Student: The target is a putative lipoprotein from Pseudomonas, or possibly one domain of it.

Target sequence: MAQDRLHQSRYDKPVFIAIAEHDSVLDTDYVLDNFSQRFSNPASRLIWYGDLPARAANTPRVEVRKDYLPEYRISRFSHMGLLFSADNPLYGVSGSQRICWNGQSTPDTAKCMAGEPVWYSDWGYTEPGKIHARLTFNPYFEWQTQVMLGVLNATQ

Starting minibinder: MEEDEDGARIEVAFPFYFPFPSEPFLAIYQDGDEVKLYLKLDEDNIYSKDVIKQAKELVKIVKKKLSS

A model of the two together, with the target as the first chain:
Amino acid sequence: MAQDRLHQSRYDKPVFIAIAEHDSVLDTDYVLDNFSQRFSNPASRLIWYGDLPARAANTPRVEVRKDYLPEYRISRFSHMGLLFSADNPLYGVSGSQRICWNGQSTPDTAKCMAGEPVWYSDWGYTEPGKIHARLTFNPYFEWQTQVMLGVLNATQ
Amino acid sequence: MEEDEDGARIEVAFPFYFPFPSEPFLAIYQDGDEVKLYLKLDEDNIYSKDVIKQAKELVKIVKKKLSS
């Protein structure tokens, strides 16, 4: 069903899309591989947070940003974080709402809840020697907003 | 969806599904006379209210900047 609609559903108006490469829920490769053909408008943009695979290196209108940011202790992006700036009072860098339920071991979850330093990632990602919390902020939020506005201005 | 701005050509809404195959997390697209902001809601209900609130703030930011 989705495949048949894809082949018949080209869209010629501007579209903004943002996606994290390592999203644990979405088929991100499918979104990436079909973006250029399905959304042909010159103003359409896809933001890819991660490493762009070699097969997609020449895909037009894709904007790429690294999702490993050790200065923020970010191991990889989560989709929740795309909506919040780094200075958000709940979910930003110094925000009050740390999410320790991230698919890690019970001892590591407890250390996260106790306030120990963490790395940020998406559900189920673990690294030896590191304690994880859910990434809830996007250091690129302002840039993401500018890309979004560029697409929206083209719809006018 | 809400129409808080007079004369706006852009109405930002939160559809429960993306009308094209393969769902992104965040997308903005045109549907008729409306510009829609699609947001895939987090399945973790504990944070869904904060995500929805932030998405509404994004709508306000977008409408303000586009009305200039």

Tutor: All structures and binding outcomes here are computed predictions rather than experimental measurements.

Student: What happens with alanine in place of the binder's Glu23 and proline in place of Ala27?

Tutor: The pair is predicted to weaken binding. Glu23 only grazes the target, while Ala27, in the first strand, rests on the target's Ile17. The variant has no reliable placement, so its contacts are unknown. Proline may distort the strand, whose neighboring residues hydrogen-bond to the target's backbone.

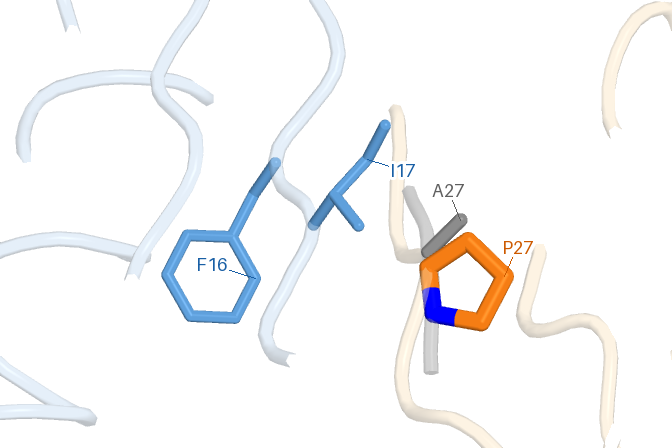
Proline in place of Ala27 near the target's Phe16 and Ile17, with the old side chain gray, the new one orange and target residues blue. The close-ups each come from a single predicted structure, whose polar contacts are dashed; only those that persist from model to model count as bonds in the text.

Student: And valine in place of Phe20, with phenylalanine in place of Leu66?

Tutor: This is a poorer predicted binder than the starting design, which remains our reference. There, Phe20 lies against the target's Tyr11 and Phe39, and Leu66 against its Leu152. The variant's position on the target is too uncertain to show which replacement matters.

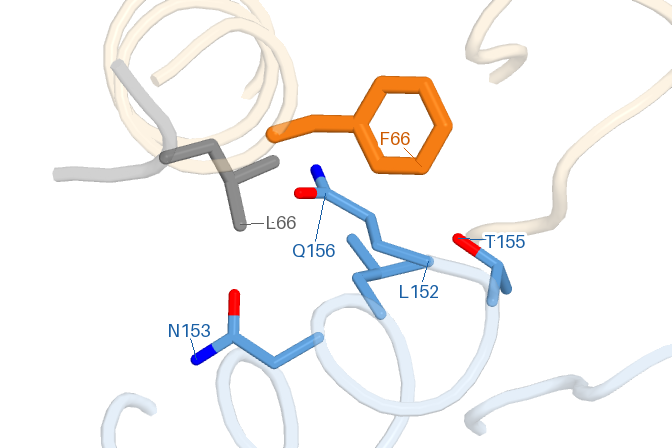
Phenylalanine in place of Leu66, with the target's Leu152, Asn153, Thr155 and Gln156.

Student: How about alanine in place of Ser22 and serine in place of Tyr29?

Tutor: Predicted binding is about the same, so the reference stands. Ala22 still touches the target's Tyr30 but gives up its Val31 and a hydrogen bond to its Arg38. Ser29 keeps the contact with the target's Val15 and adds a hydrogen bond to its Tyr11. Gains and losses may cancel.

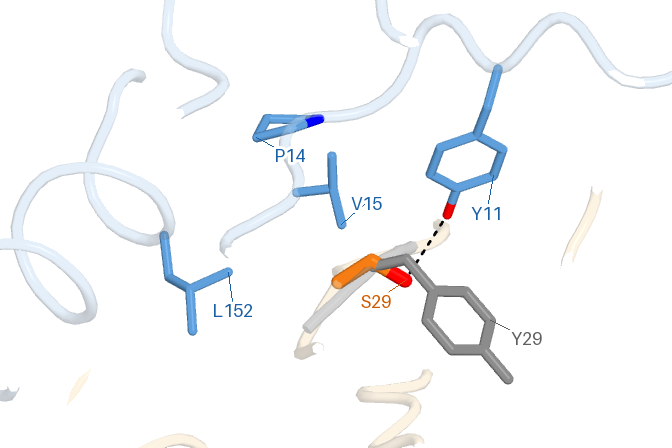
Serine in place of Tyr29, with the target's Tyr11, Pro14 and Val15.

Student: What about serine in place of Ala8 and isoleucine in place of Ser22?

Tutor: These are expected to enhance affinity, and the variant becomes the reference. Position 8 has no lasting target contact either way. In the loop, Ile22 loses serine's hydrogen bond to the target's Arg38 but keeps its Tyr30 and Val31 and reaches its Phe39. A larger nonpolar group plausibly suits that greasy patch, though the replacements are not tested separately.

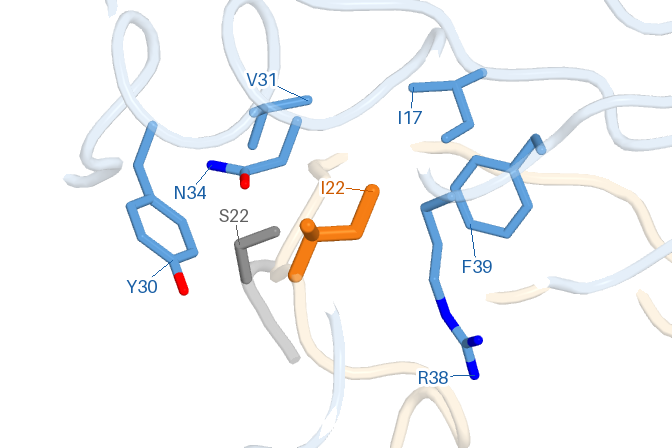
Isoleucine in place of Ser22, with the target's Tyr30, Val31, Arg38 and Phe39.

Student: Suppose we take histidine in place of Ala27 and threonine in place of Val62.

Tutor: Predicted binding weakens sharply, and no trustworthy arrangement of the complex emerges. In the reference, Ala27 meets the target's Ile17 and Val62 its Leu152. Histidine could crowd the strand, and threonine puts a hydroxyl at a nonpolar contact, but both explanations are conjecture.

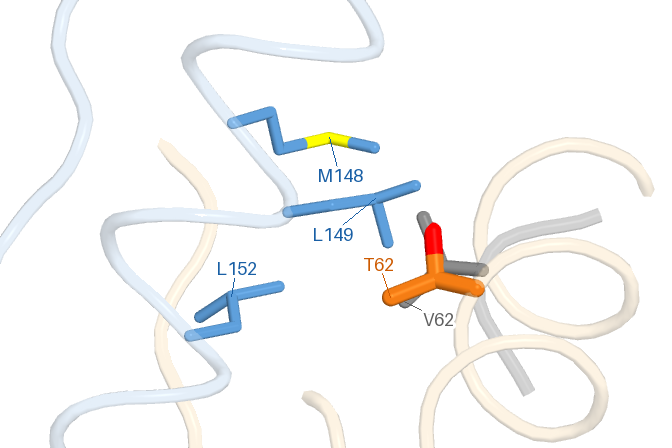
Threonine in place of Val62, with the target's Met148, Leu149 and Leu152.

Student: What does phenylalanine in place of Tyr47 do on its own?

Tutor: It is predicted to strengthen binding, and we carry it forward. Tyr47, in the second helix, contacts the target's Met80 and Ile99. Phe47 keeps these and adds Phe84, Tyr91 and Thr136, suggesting that the ring settles better into this largely hydrophobic site without its hydroxyl. Nearby, the binder's Leu41 now touches the target's Met80, and its Glu43 forms a salt bridge with the target's Arg134.

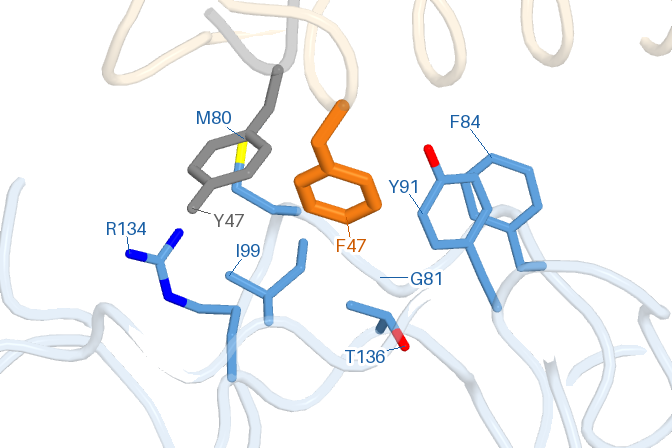
Phenylalanine in place of Tyr47, with the target's Met80, Phe84, Tyr91, Ile99 and Thr136.

Student: And glutamine in place of Glu43, with tyrosine in place of Gln54?

Tutor: That makes a much poorer predicted binder. Neutral Gln43 loses the salt bridge. Gln54 hydrogen-bonds to the backbone of the target's Leu83, whereas Tyr54 lacks that bond and lies against the target's Phe84 and Asn88. Either lost polar interaction could contribute.

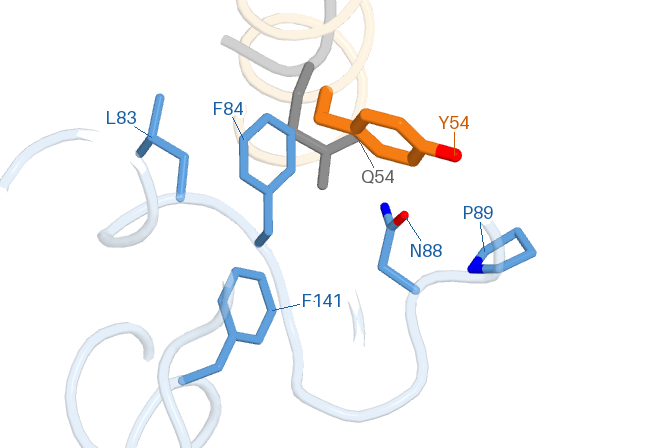
Tyrosine in place of Gln54, with the target's Leu83, Phe84 and Asn88.

Student: How does methionine in place of Pro21 fare alongside threonine in place of Leu66?

Tutor: Expected affinity hardly moves, and neither is kept. Pro21 leans on the target's Arg38, while Met21 touches its Ser9 and bonds to Arg38 through the backbone. Thr66 retains the target's Leu152 and trades contact with its Asn153 for a backbone hydrogen bond to its Gln156. The exchanges seem roughly even.

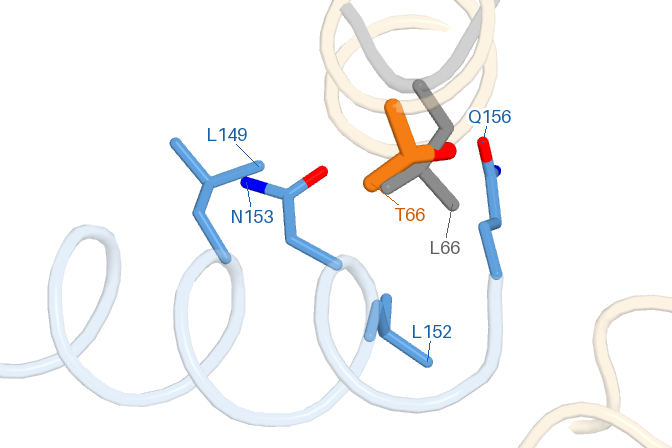
Threonine in place of Leu66, with the target's Leu152, Asn153 and Gln156.

Student: What of isoleucine in place of Phe20 and valine in place of Asp50?

Tutor: They are expected to reduce affinity. Ile20 stays on the target's Phe39 and meets its Arg38, but leaves its Tyr11. Val50 touches the target's Phe84 and Tyr91, yet cannot make aspartate's hydrogen bond to Tyr91. The binder's Glu43 also loses its salt bridge. The new packing apparently fails to repay these losses.

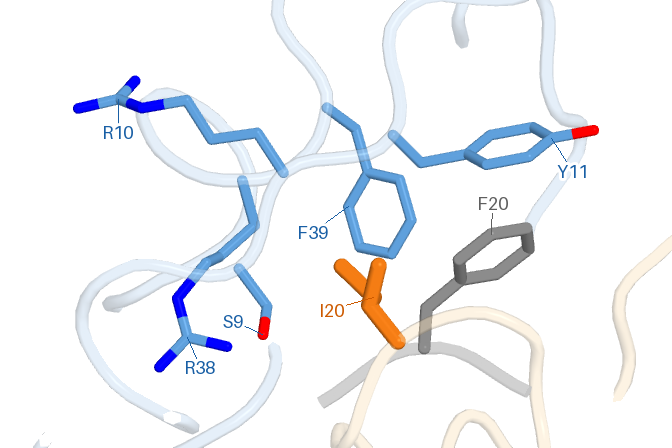
Isoleucine in place of Phe20, with the target's Tyr11, Arg38 and Phe39.

Student: And leucine in place of Glu43, together with arginine in place of Leu66?

Tutor: A large drop in affinity is predicted. Leu43 forfeits the salt bridge and finds no stable partner. Arg66 hydrogen-bonds to the target's Thr155 but abandons its Leu152 and Asn153. Both variants that replace Glu43 fare much worse, hinting that its charge matters, although each carries a second replacement.

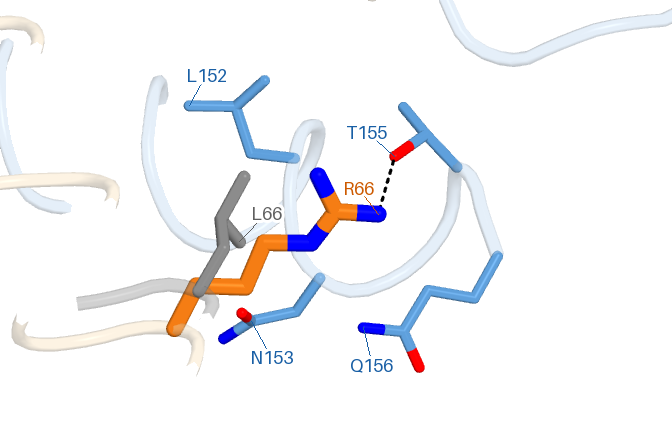
Arginine in place of Leu66, with the target's Leu152, Asn153, Thr155 and Gln156.

Student: What happens with just histidine in place of Leu39?

Tutor: Binding is predicted to weaken. Leu39, in the second strand, only brushes the target's Leu83. His39 packs against it and hydrogen-bonds to the backbone of the target's His79, but the binder's Leu41 contact and Glu43 salt bridge disappear. Fitting in the polar ring may shift the adjoining loop, costing more than the new bond returns.

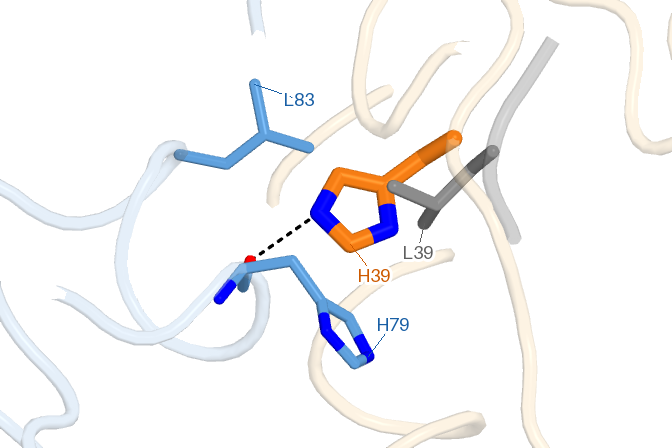
Histidine in place of Leu39, with the target's His79 and Leu83.

Student: How about arginine in place of Lys40 and alanine in place of Phe47?

Tutor: The result is a poorer predicted binder. Arg40 still touches the target's Leu26 but lacks Lys40's backbone hydrogen bond to its His79. Ala47 retains the target's Met80 and Tyr91 while losing Phe84, Ile99 and Thr136. A methyl group probably leaves that site underfilled, though position 40 may share the cost.

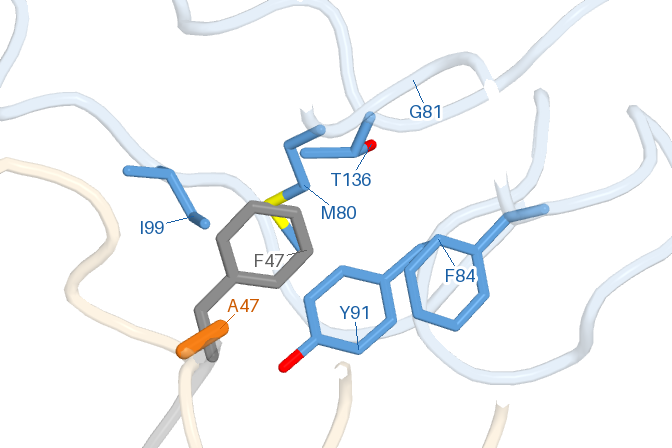
Alanine in place of Phe47, with the target's Met80, Phe84, Tyr91, Ile99 and Thr136.

Student: And glutamate in place of Phe20, with phenylalanine in place of the binder's Leu26?

Tutor: Expected affinity falls. Glu20 makes no persistent contact, as might be anticipated for a charge replacing a ring that packs against aromatic residues. Phe26 preserves the backbone pairing with the target's Ala18 and the contacts with its Phe16 and Leu83, but no longer packs against Ala18. The clearer loss is at position 20.

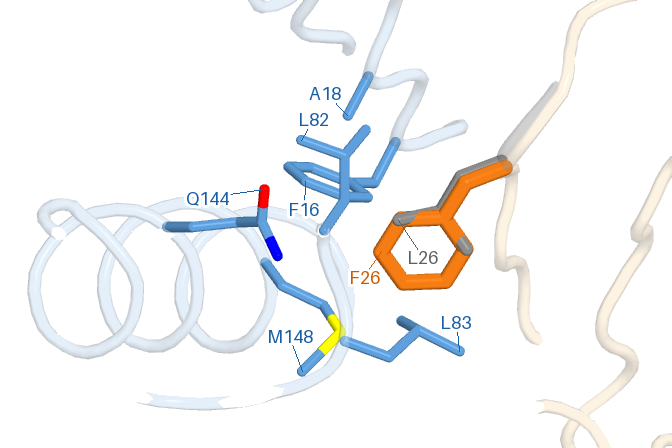
Phenylalanine in place of the binder's Leu26, with the target's Phe16, Ala18 and Leu83.

Student: What about tyrosine in place of Phe18 and glutamate in place of Ala27?

Tutor: Together they are predicted to weaken binding. Glu27 reaches further than alanine, touching the target's Ala2 and Val15 and forming a salt bridge with its Arg5. However, Tyr18 loses the contact with the target's Phe39, and the binder's Phe20 and Pro21 lose contacts too. Loosening that loop may outweigh the new charge pair.

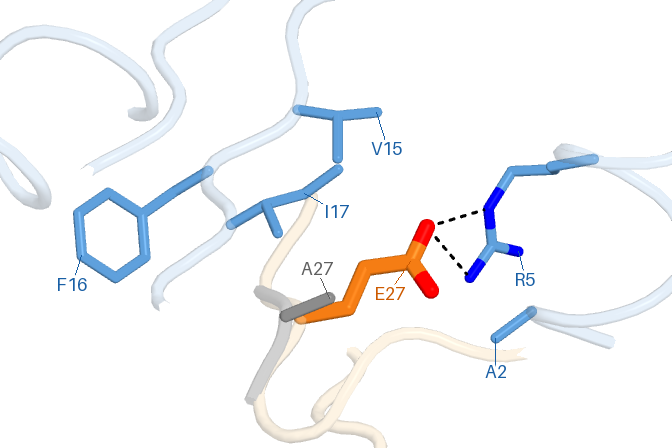
Glutamate in place of Ala27, with the target's Ala2, Arg5 and Val15.

Student: Suppose we take leucine in place of Pro19 and leucine in place of Val62.

Tutor: This is a better predicted binder and becomes the reference. Pro19 has no regular partner, whereas Leu19 reaches the target's Tyr11. In the second helix, Leu62 keeps valine's contacts with the target's Leu149 and Leu152 and extends to its Met148. Both add nonpolar contact, so either or both may help.

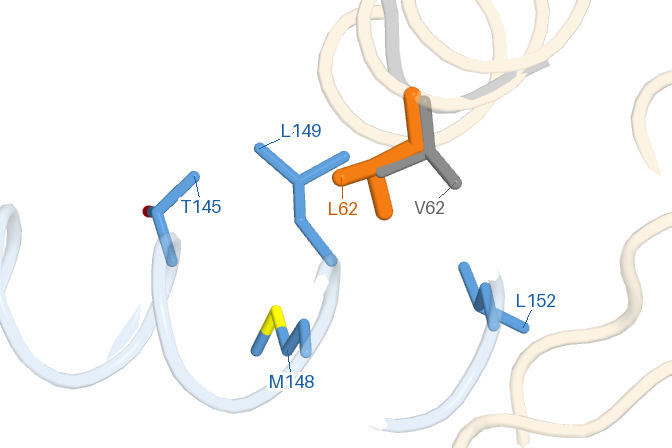
Leucine in place of Val62, with the target's Met148, Leu149 and Leu152.

Student: And proline in place of Phe25, with arginine in place of Gln30?

Tutor: The pair is expected to enhance affinity, and both are kept. Gln30 simply rests against the target's Leu152 and Thr155, while the longer Arg30 hydrogen-bonds to Thr155 and to the backbone of Leu152. Pro25 stays on the target's Ile19 and His79 and gains its Leu26, but loses its Ala20, its Asp23 and a backbone hydrogen bond to its Ala18. Arginine's bonds or a stiffer loop could explain the gain.

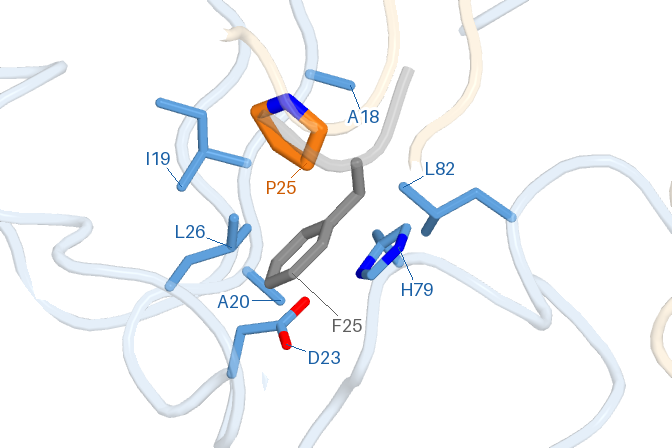
Proline in place of Phe25, with the target's Ala18, Ile19, Leu26 and His79.

Student: How do valine in place of Ala27 and asparagine in place of Asp50 fare?

Tutor: Predicted binding is essentially unchanged, so the reference stays. Val27 packs against the target's Ile17, which alanine only skims. Asn50 preserves both the packing and the hydrogen bond with the target's Tyr91, suggesting that the bond matters more there than the charge.

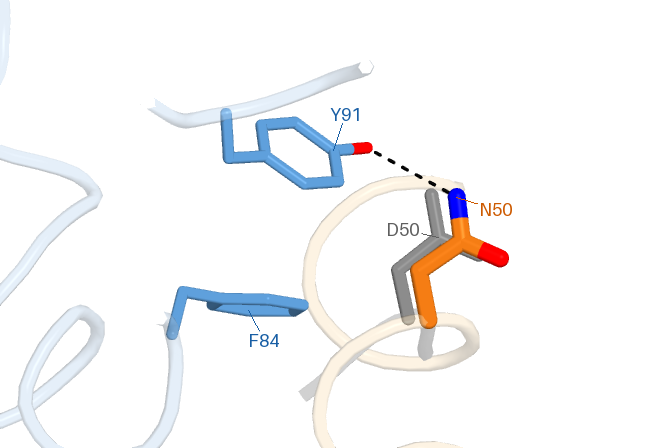
Asparagine in place of Asp50, with the target's Phe84 and Tyr91.

Student: Which design comes out best overall?

Tutor: The one carrying Ser8, Leu19, Ile22, Pro25, Arg30, Phe47 and Leu62. It is a far better predicted binder than the start, with a confidently modelled interface.

Its sequence is: MEEDEDGSRIEVAFPFYFLFPIEPPLAIYRDGDEVKLYLKLDEDNIFSKDVIKQAKELVKILKKKLSS

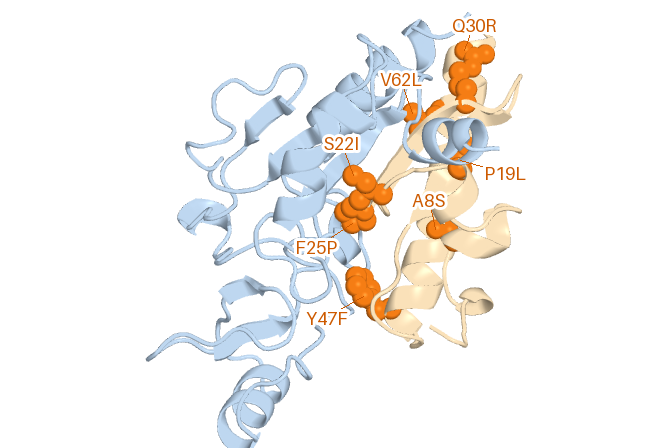
The whole final complex, with the target pale blue, the binder pale orange and side chains that differ from the start as orange spheres.

Student: So what does this target want from a binder?

Tutor: The predictions favor a paired strand flanked by hydrophobic packing. The binder's Leu26 and Ile28 pair with the backbone of the target's Ala18 and Phe16, and small alanine or valine fits between them at 27. In the preceding loop, the favored set is Leu19, aromatic Phe20, Ile22 and Pro25, with the first three covering the target's patch around Tyr11, Val31 and Phe39. The second helix does best with phenylalanine at 47, near the target's Met80 and Phe84, and leucine at 62, against its Met148, Leu149 and Leu152.

Favored polar groups have specific partners: the binder's aspartate or asparagine at 50 for the target's Tyr91, Gln54 for the backbone of its Leu83, and Arg30 for its Thr155. The binder's Glu43 seems worth keeping, although its salt bridge is not evident in the best design.

The predictions argue against histidine at binder position 39. More tentatively, since these come in pairs, they discourage losing the ring at 20 or 47, proline, histidine or glutamate at 27, threonine at 62, tyrosine at 54, and phenylalanine or arginine at 66. A new hydrogen bond or salt bridge tends not to pay when existing packing is lost with it.